# Mutating an antibody Fv against an XRE-family regulator

The target was an XRE-family transcriptional regulator from Bacillota, possibly a single domain of it: MNFGDIVKAVRVHLGITQEQLARDLNISFSTINRWENGRTIPSRLAKMRFIEYCLQRNVDNAIIAKLKDL

The starting binder was an antibody Fv with a heavy chain (HC) and a light chain (LC): VH: QVQLQQSGPRLVRPSQTLSLTCAISGDSGSGVLTTWSWIRQSPSRGLEWLGRTTKRSTYINDYAVSVKSRITVNPDTSRNQFTLQLNSVTPEDTALYYCARFAVYLGSSVYVMIDYWGQGTLVTVSS VL: QSALTQPASVSGSPGQSITISCTGTSSDIGYGDDVNWYQQHPDKAPKVLLYEVSQRPSGVSSRFSGSKSGNTASLTISGLQAEDQADYHCSSYTENGYYVFGGGTKLTVL

Computed backbone of the complex, before any changes:
């Protein structure tokens, strides 16, 4: 699984849209869409912000571990 | 393998609350993120997804628009169950109700499906 | 008023091929590839027939195939058999985060 796959899994599991996730992370919708489509490798800062978001939402630790290994 | 067993009343009066329970047993396996759903079926509307649980009940899109003002789907992890509550029912809520697993599969790609279904409970809303 | 439109009924003879369509908006079905098909025999719960447009779970015959173009998904059943007589439902995980079904198609094998 790549970063974009994990973003989709988290978003669908939390029951939110790409637009809602973009608002929660304070980034553009097009950035979320590019992440999920595998068009863009996230910066280290963007990845850390997404990990922090997942931790705040109590996303499964197995998913967090996969994010950290990327 | 997951098994789902439903329970609850089959007759509900208009304006009352429809309440159903789904008991979960078996092994989920790895590589799957699970939420729990209710789906109903009627001759006039076919299958209708009503909503699903998540780990947190605060998620915005957990319920279908048609019922979101009246519905609650609650997990009960201590009893390995989840429930449906549908308030203020009318005869239009008469249907065969299924509990089911809403699964997010984590493979080479990420995909969703409703892969395990309960036996169904026919609920009649009538005076 | 289903979000996805299917024909109400389809029929075919044993050995023939048939196709069931499933059409919606770009938001409801064109957006992504989380389009599934469910088979339902009388008095039974639906079961997954295809997922991710065209993927078959273990135990599903290769006679069942799927495709999607634009806002229309299709289920094709080749080599029709009497046991294929059932209701068929398409579904989609929509752009807005809902799960929606088609109205269902009754397949009669003549």
């Amino acid at each position: 699984m790549n970063f974009g796959d994990i973003v989709k899994a988290v978003r669908v599991h939390l029951g939110i849209t790409q637009e809602q996730l973009a608002r929660d992370l304070n980034i553009s919708f097009s950035t979320i869409n590019r992440w999920e489509n595998g068009r863009t490798i996230p910066s280290r800062l963007a990845k850390m912000r997404f990990i922090e978001y997942c931790l705040q939402r109590n996303v499964d630790n197995a998913i967090i571990a996969k994010l950290k290994d990327l | 393998q997951v098994q789902l067993q439903q329970s609850g009343p089959r007759l509900v009066r208009p304006s009352q609350t429809l309440s159903l329970t789904c008991a979960i047993s078996g092994d989920s396996g790895s590589g799957v993120l699970t939420t729990w759903s209710w789906i109903r079926q009627s001759p006039s509307r076919g299958l209708e997804w009503l909503g699903r649980t998540t780990k947190r009940s605060t998620y915005i899109n957990d319920y279908a628009v048609s019922v979101k003002s009246r519905i609650t789907v609650n997990p009960d992890t201590s009893r390995n169950q989840f429930t449906l509550q549908l308030n203020s029912v009318t005869p239009e809520d008469t249907a065969l109700y299924y509990c089911a697993r809403f699964a997010v599969y984590l493979g080479s790609s990420v995909y969703v499906m409703i892969d395990y279904w309960g036996q169904g409970t026919l609920v009649t809303v009538s005076s | 008023q289903s979000a996805l439109t299917q024909p109400a009924s389809v029929s075919g003879s044993p050995g023939q091929s048939i196709t069931i369509s499933c059409t919606g908006t770009s938001s409801d079905i064109g957006y992504g590839d989380d389009v599934n098909w469910y088979q339902q025999h009388p008095d039974k719960a639906p079961k997954v027939l295809l997922y991710e447009v065209s993927q078959r779970p273990s135990g599903v015959s290769s006679r069942f195939s799927g495709s999607k173009s634009g806002n229309t998904a299709s289920l094709t059943i080749s080599g029709l058999q009497a046991e294929d007589q059932a209701d068929y439902h398409c579904s989609s995980y929509t752009e807005n985060g809902y799960y929606v079904f088609g109205g269902g198609t009754k397949l009669t094998v003549l």

The site centered on a target helix carrying Asp5, Lys8, Ala9, Val12 and His13. HC Leu33, Val104 and Val110 and LC Tyr93 lay against it, while HC Arg52 hydrogen-bonded to the backbone of target Val12. At the edge, CDR-H2 reached target Arg57 and Asn58.

Numbering is sequential along each chain. All structures and outcomes here were computed, and none of these antibodies was made or assayed.

## Step 1

HC Leu106→Ile with LC Asp34→Phe was predicted to strengthen binding greatly, and this design replaced the start as the reference for comparison. Leucine had touched only target Met1, whereas isoleucine also reached Ile6 and Ala9. LC Phe34 traded a salt bridge with target Lys8 for packing against that residue. Broader nonpolar contact probably outweighed the lost charge pair, although neither mutation was tried alone.

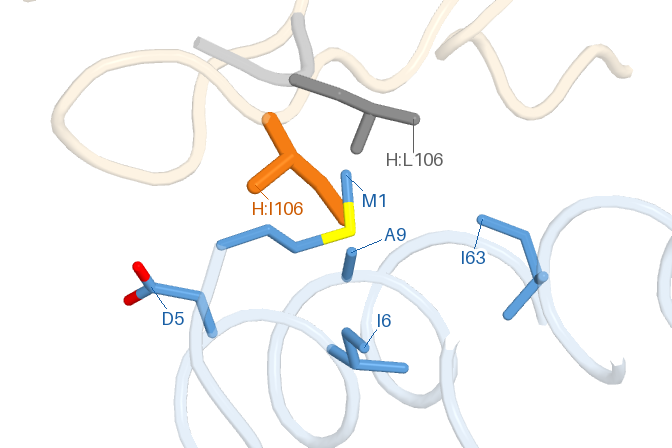
HC Leu106→Ile near target Met1, Ile6 and Ala9, with the old side chain gray, the new one orange and target residues blue. The close-ups each come from a single predicted structure, whose polar contacts are dashed; the text goes by what most predictions agree on, which may be fewer bonds.

## Step 2

The pair HC Arg56→Ser and LC Gly97→Val scored below the reference and was dropped. Serine gave up arginine's contact with target Asn58, while valine settled against target Gly15. Either the lost contact or a stiffer CDR-L3, now lacking that glycine, could have been responsible.

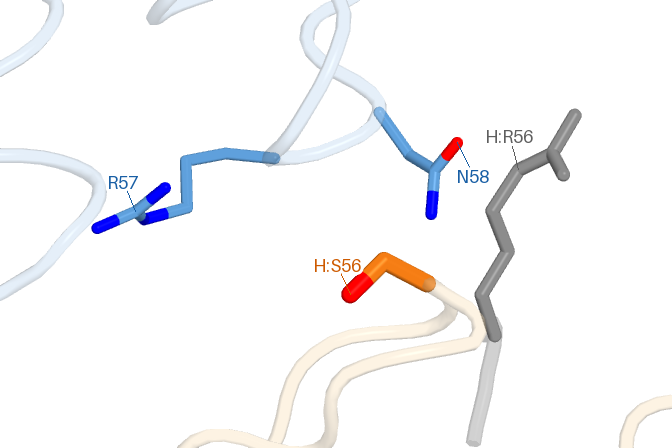
HC Arg56→Ser beside target Arg57 and Asn58.

## Step 3

Together, HC Val110→Leu, HC Val112→Leu and LC Tyr93→Phe were computed to be highly unfavorable. No reliable binding geometry emerged, leaving only the old contacts as clues. HC Val110 had fitted against target Asp5, Lys8 and Ala9, where leucine may have been too long. LC Tyr93 had hydrogen-bonded to the backbone of target Val12, which a phenylalanine side chain cannot do.

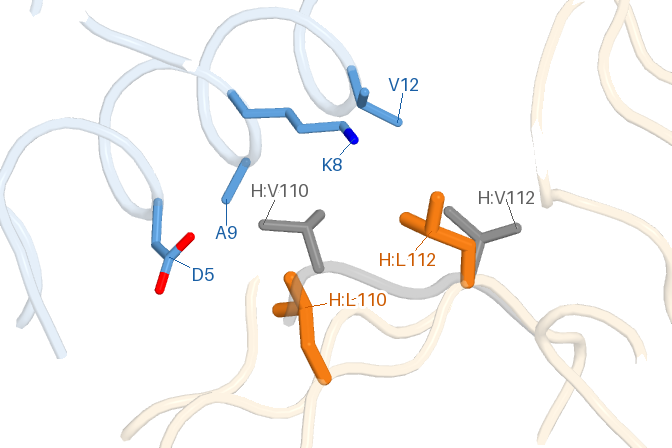
HC Val110→Leu and Val112→Leu superimposed on the reference pose, with target Asp5, Lys8, Ala9 and Val12.

## Step 4

HC Thr35→Ser, Thr54→Phe and Arg56→Ser scored above the reference, and all three were carried forward. HC Phe54 rested on target His13, where threonine had made no lasting contact, and HC Ser56 hydrogen-bonded to target Asn58. HC Ser35, like its predecessor, only grazed target His13. Nearby, HC Tyr59 gained packing on that histidine and a hydrogen bond to the backbone of target Arg57.

Aromatic rings pack well against histidine, which may explain the gain. HC Ser56 had found no partner in step 2, so its role apparently depended on its neighbors.

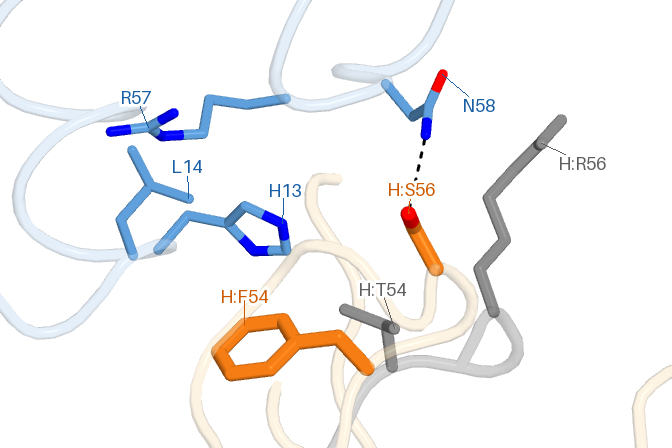
HC Arg56→Ser and Thr54→Phe with target His13, Leu14, Arg57 and Asn58.

## Step 5

Combining HC Leu33→Gln, HC Ser56→His and LC Phe34→Ile was predicted to weaken binding sharply. The complex could not be modelled with confidence. HC Leu33 had nestled among target Ala9, Val10, His13 and Ile63, a largely nonpolar patch that probably suited glutamine's amide poorly.

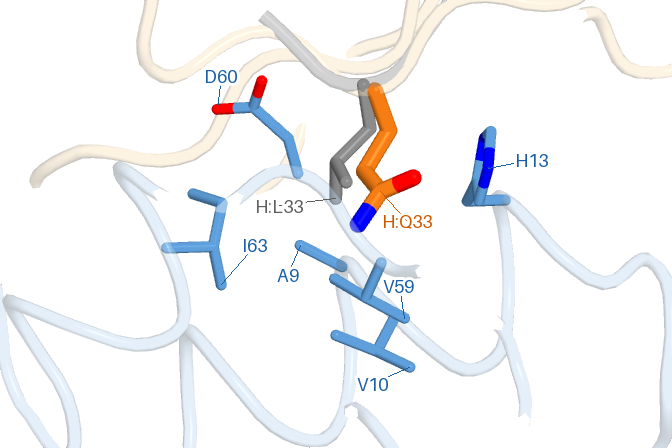
HC Leu33→Gln overlaid on the reference pose, among target Ala9, Val10, His13 and Ile63.

## Step 6

With HC Ser108→Tyr, HC Val110→Met and LC Tyr93→Phe, the design scored far below the reference. Methionine reached target Val12 but left Asp5, and the new tyrosine hardly engaged the target. LC Phe93 still leaned on target Val12 but lost the backbone hydrogen bond. As in step 3, a longer side chain at HC 110 and the missing hydroxyl were both plausible causes.

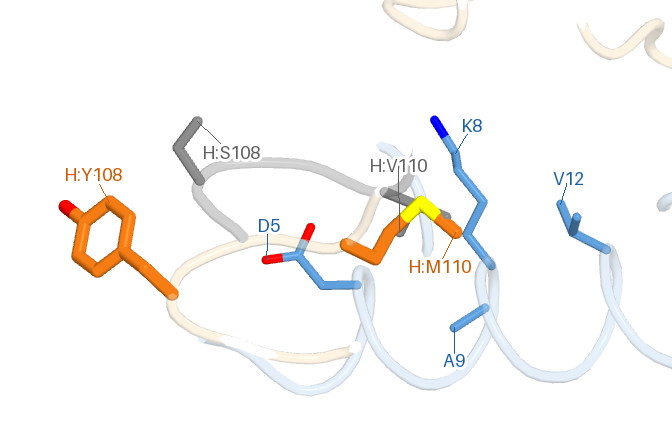
HC Val110→Met and Ser108→Tyr near target Asp5, Lys8, Ala9 and Val12.

## Step 7

HC Phe54→Arg, HC Val110→Ser and LC Tyr93→Pro were computed to be strongly unfavorable. The binder's placement was too uncertain to assign new contacts. The mutations removed the rings that had covered target His13 and Val12 and put a polar group where valine had met target Ala9, probably undermining packing along the helix.

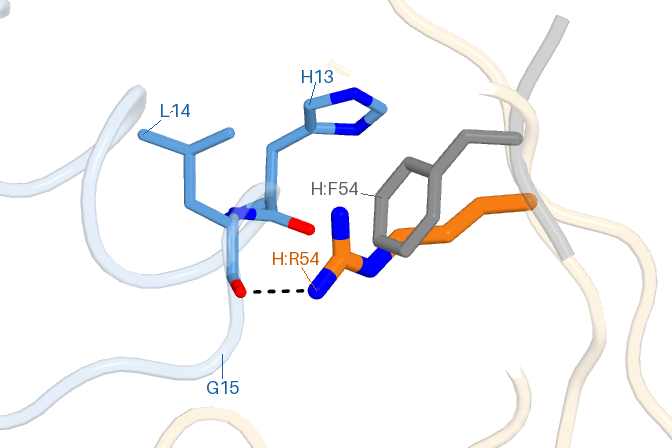
HC Phe54→Arg with target His13, Leu14 and Gly15.

## Step 8

This step combined HC Phe54→Lys, HC Phe102→Leu and LC Asp28→Asn, and was predicted to weaken binding greatly. Lysine did not keep the ring's contact with target His13, and hydrogen bonds from HC Arg52 to target Val12 and HC Ser56 to target Asn58 disappeared. The other mutated positions had no persistent target contact before or after, though they may have supported loop shape.

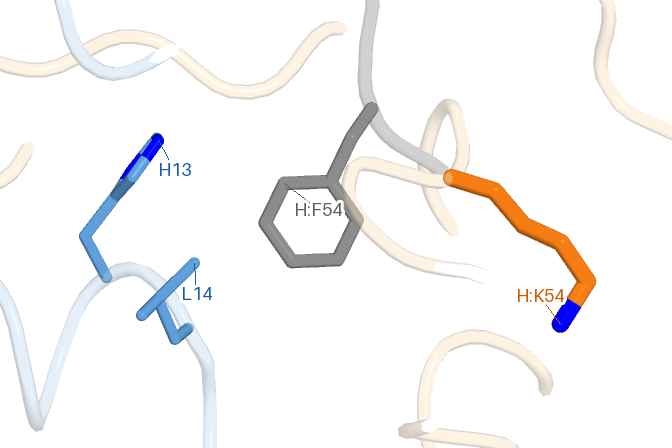
HC Phe54→Lys beside target His13 and Leu14.

## Step 9

The variant carrying HC Leu33→Val, HC Arg52→Lys and LC Phe34→Leu scored far below the reference. These mutations looked conservative, yet yielded no trustworthy pose. HC Arg52 had hydrogen-bonded to the backbones of target Val12 and His13, a span that lysine's single amino group may not cover. Valine may also have been too short to reach target Ile63.

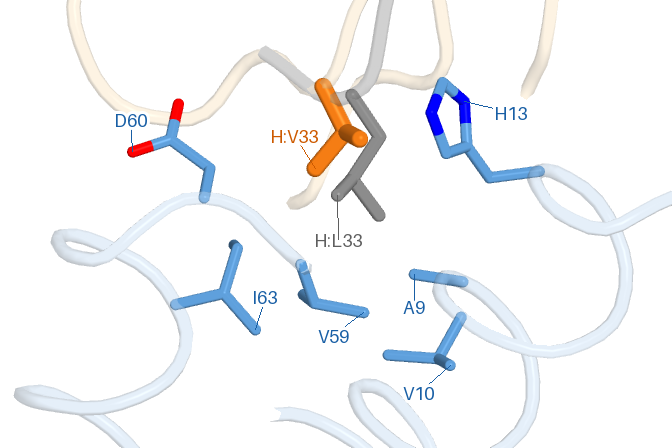
HC Leu33→Val with target Ala9, Val10, His13 and Ile63.

## Step 10

For HC Arg52→Thr, Tyr59→Asn and Ser108→Arg, the computed effect was very unfavorable. Threonine lost arginine's hold on the target backbone. Asparagine found the backbone of target Leu14 and touched Ile16, but abandoned tyrosine's contacts with target His13 and Arg57. HC Arg108 only brushed target Asp5, forming no salt bridge that might have compensated.

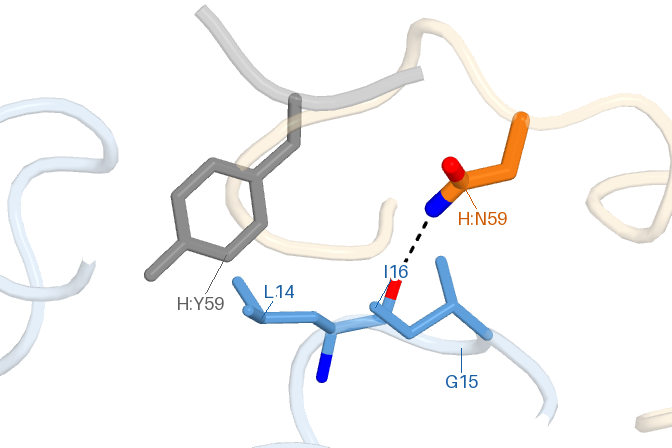
HC Tyr59→Asn near target Leu14, Gly15 and Ile16, with the old binder superimposed on the new pose.

## Step 11

HC Val112→Ile plus LC Gly32→His was predicted to weaken binding. Isoleucine turned a glancing contact with target Val12 into steady packing, and histidine just reached target Lys8. Contact increased, so the contacts did not explain this result.

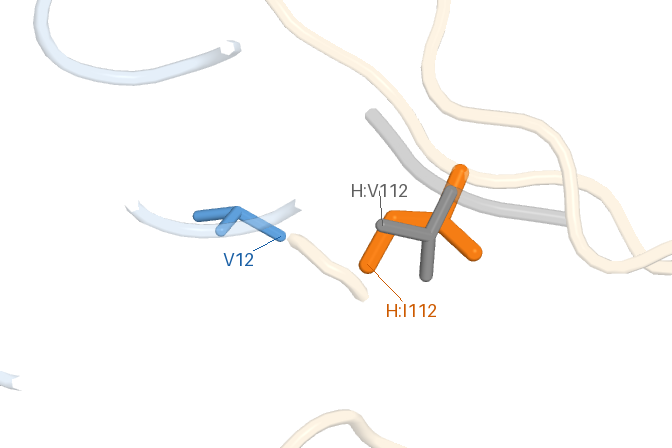
HC Val112→Ile beside target Val12.

## Step 12

Introducing HC Ser56→Lys, LC Phe34→Asn and LC Tyr93→Asn left the design scoring far below the reference. Lysine formed a salt bridge with target Asp60. However, LC Asn34 let go of target Lys8, and LC Asn93 kept only a faint contact with target Val12. A charge pair at the edge apparently could not replace two aromatic rings on the helix.

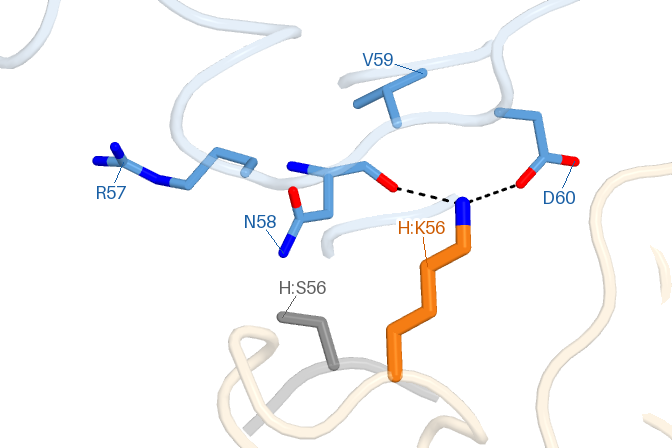
HC Ser56→Lys with target Arg57, Asn58, Val59 and Asp60.

## Step 13

HC Phe54→Tyr, HC Val104→Thr and LC Gly97→Asn were computed to be highly unfavorable. Tyrosine added a hydrogen bond to the backbone of target Leu14, and asparagine met target Gly15 and Ile16. But the binder shifted: HC Thr104 and Tyr59 no longer packed against target His13, and HC Ser56 lost target Asn58. The new polar groups may have favored a poorer overall fit.

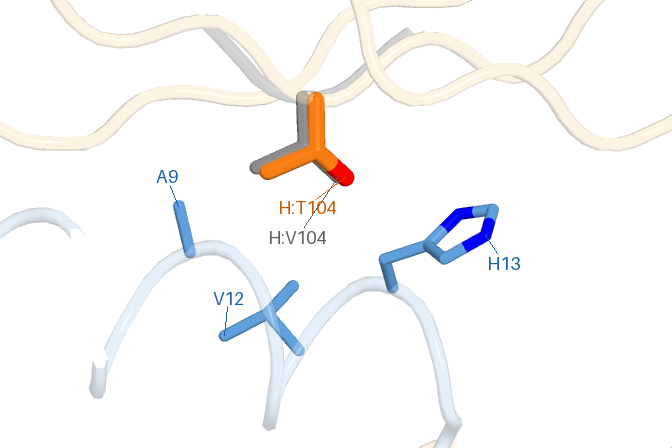
HC Val104→Thr near target Ala9, Val12 and His13.

## Step 14

The set HC Thr34→Gln, LC Phe34→Trp and LC Tyr93→Phe was predicted to weaken binding severely. Tryptophan lay against target Val12 instead of Lys8, LC Phe93 again lacked the backbone hydrogen bond, and HC 34 stayed marginal. HC Arg52 and Ser56 also lost their bonds to target Val12 and Asn58, respectively, suggesting that the disturbance spread across the interface.

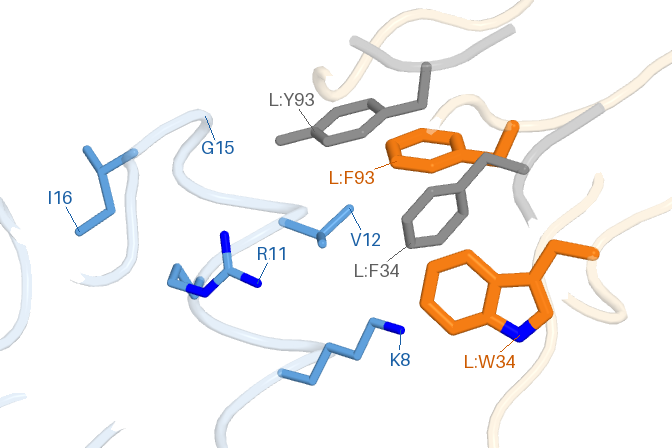
LC Tyr93→Phe and Phe34→Trp with target Lys8, Arg11 and Val12.

## Step 15

HC Thr34→Val with LC Gly32→His scored about level with the reference, which was retained. Valine skimmed target His13 as threonine had, and histidine made no stable contact. Since LC His32 was tolerated here, HC Ile112 became the likelier cause of the decline in step 11, although it was never isolated.

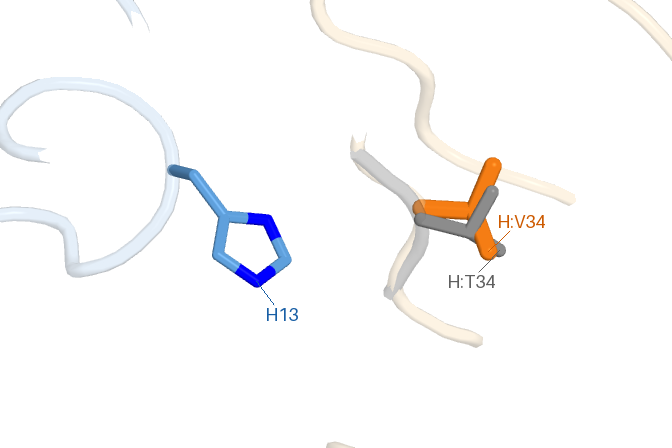
HC Thr34→Val beside target His13.

## The final design and what the target wants

The best design came from step 4: VH: QVQLQQSGPRLVRPSQTLSLTCAISGDSGSGVLTSWSWIRQSPSRGLEWLGRTFKSSTYINDYAVSVKSRITVNPDTSRNQFTLQLNSVTPEDTALYYCARFAVYIGSSVYVMIDYWGQGTLVTVSS VL: QSALTQPASVSGSPGQSITISCTGTSSDIGYGDFVNWYQQHPDKAPKVLLYEVSQRPSGVSSRFSGSKSGNTASLTISGLQAEDQADYHCSSYTENGYYVFGGGTKLTVL

It carried HC Thr35→Ser, Thr54→Phe, Arg56→Ser and Leu106→Ile, plus LC Asp34→Phe. It scored far above the start, and its interface was predicted with confidence.

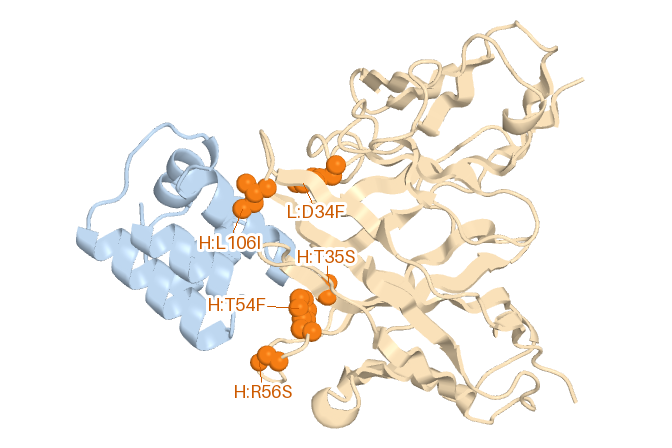
The whole final complex, with the target pale blue, the binder pale orange and side chains that differ from the start as orange spheres.

Because mutations always came in groups, the preferences at single positions are inferences. The predictions favored close-fitting aliphatic side chains around target Ala9, supplied by HC Leu33, Val104, Ile106 and Val110. They also favored aromatic rings along the helix, with HC Phe54 and Tyr59 on target His13, LC Phe34 on target Lys8 and LC Tyr93 on target Val12.

The favored hydrogen bonds went largely to the target's backbone, from HC Arg52, HC Tyr59 and LC Tyr93. Every variant that replaced one of these scored far lower. At the edges, HC Ser56 bonded to target Asn58, and LC Tyr31, never varied, to target Arg11.

The predictions argued against making the nonpolar contacts polar or charged, resizing side chains that already fitted, and removing the hydroxyl of LC Tyr93. They favored preserving the fit along the helix over adding salt bridges or hydrogen bonds at its expense.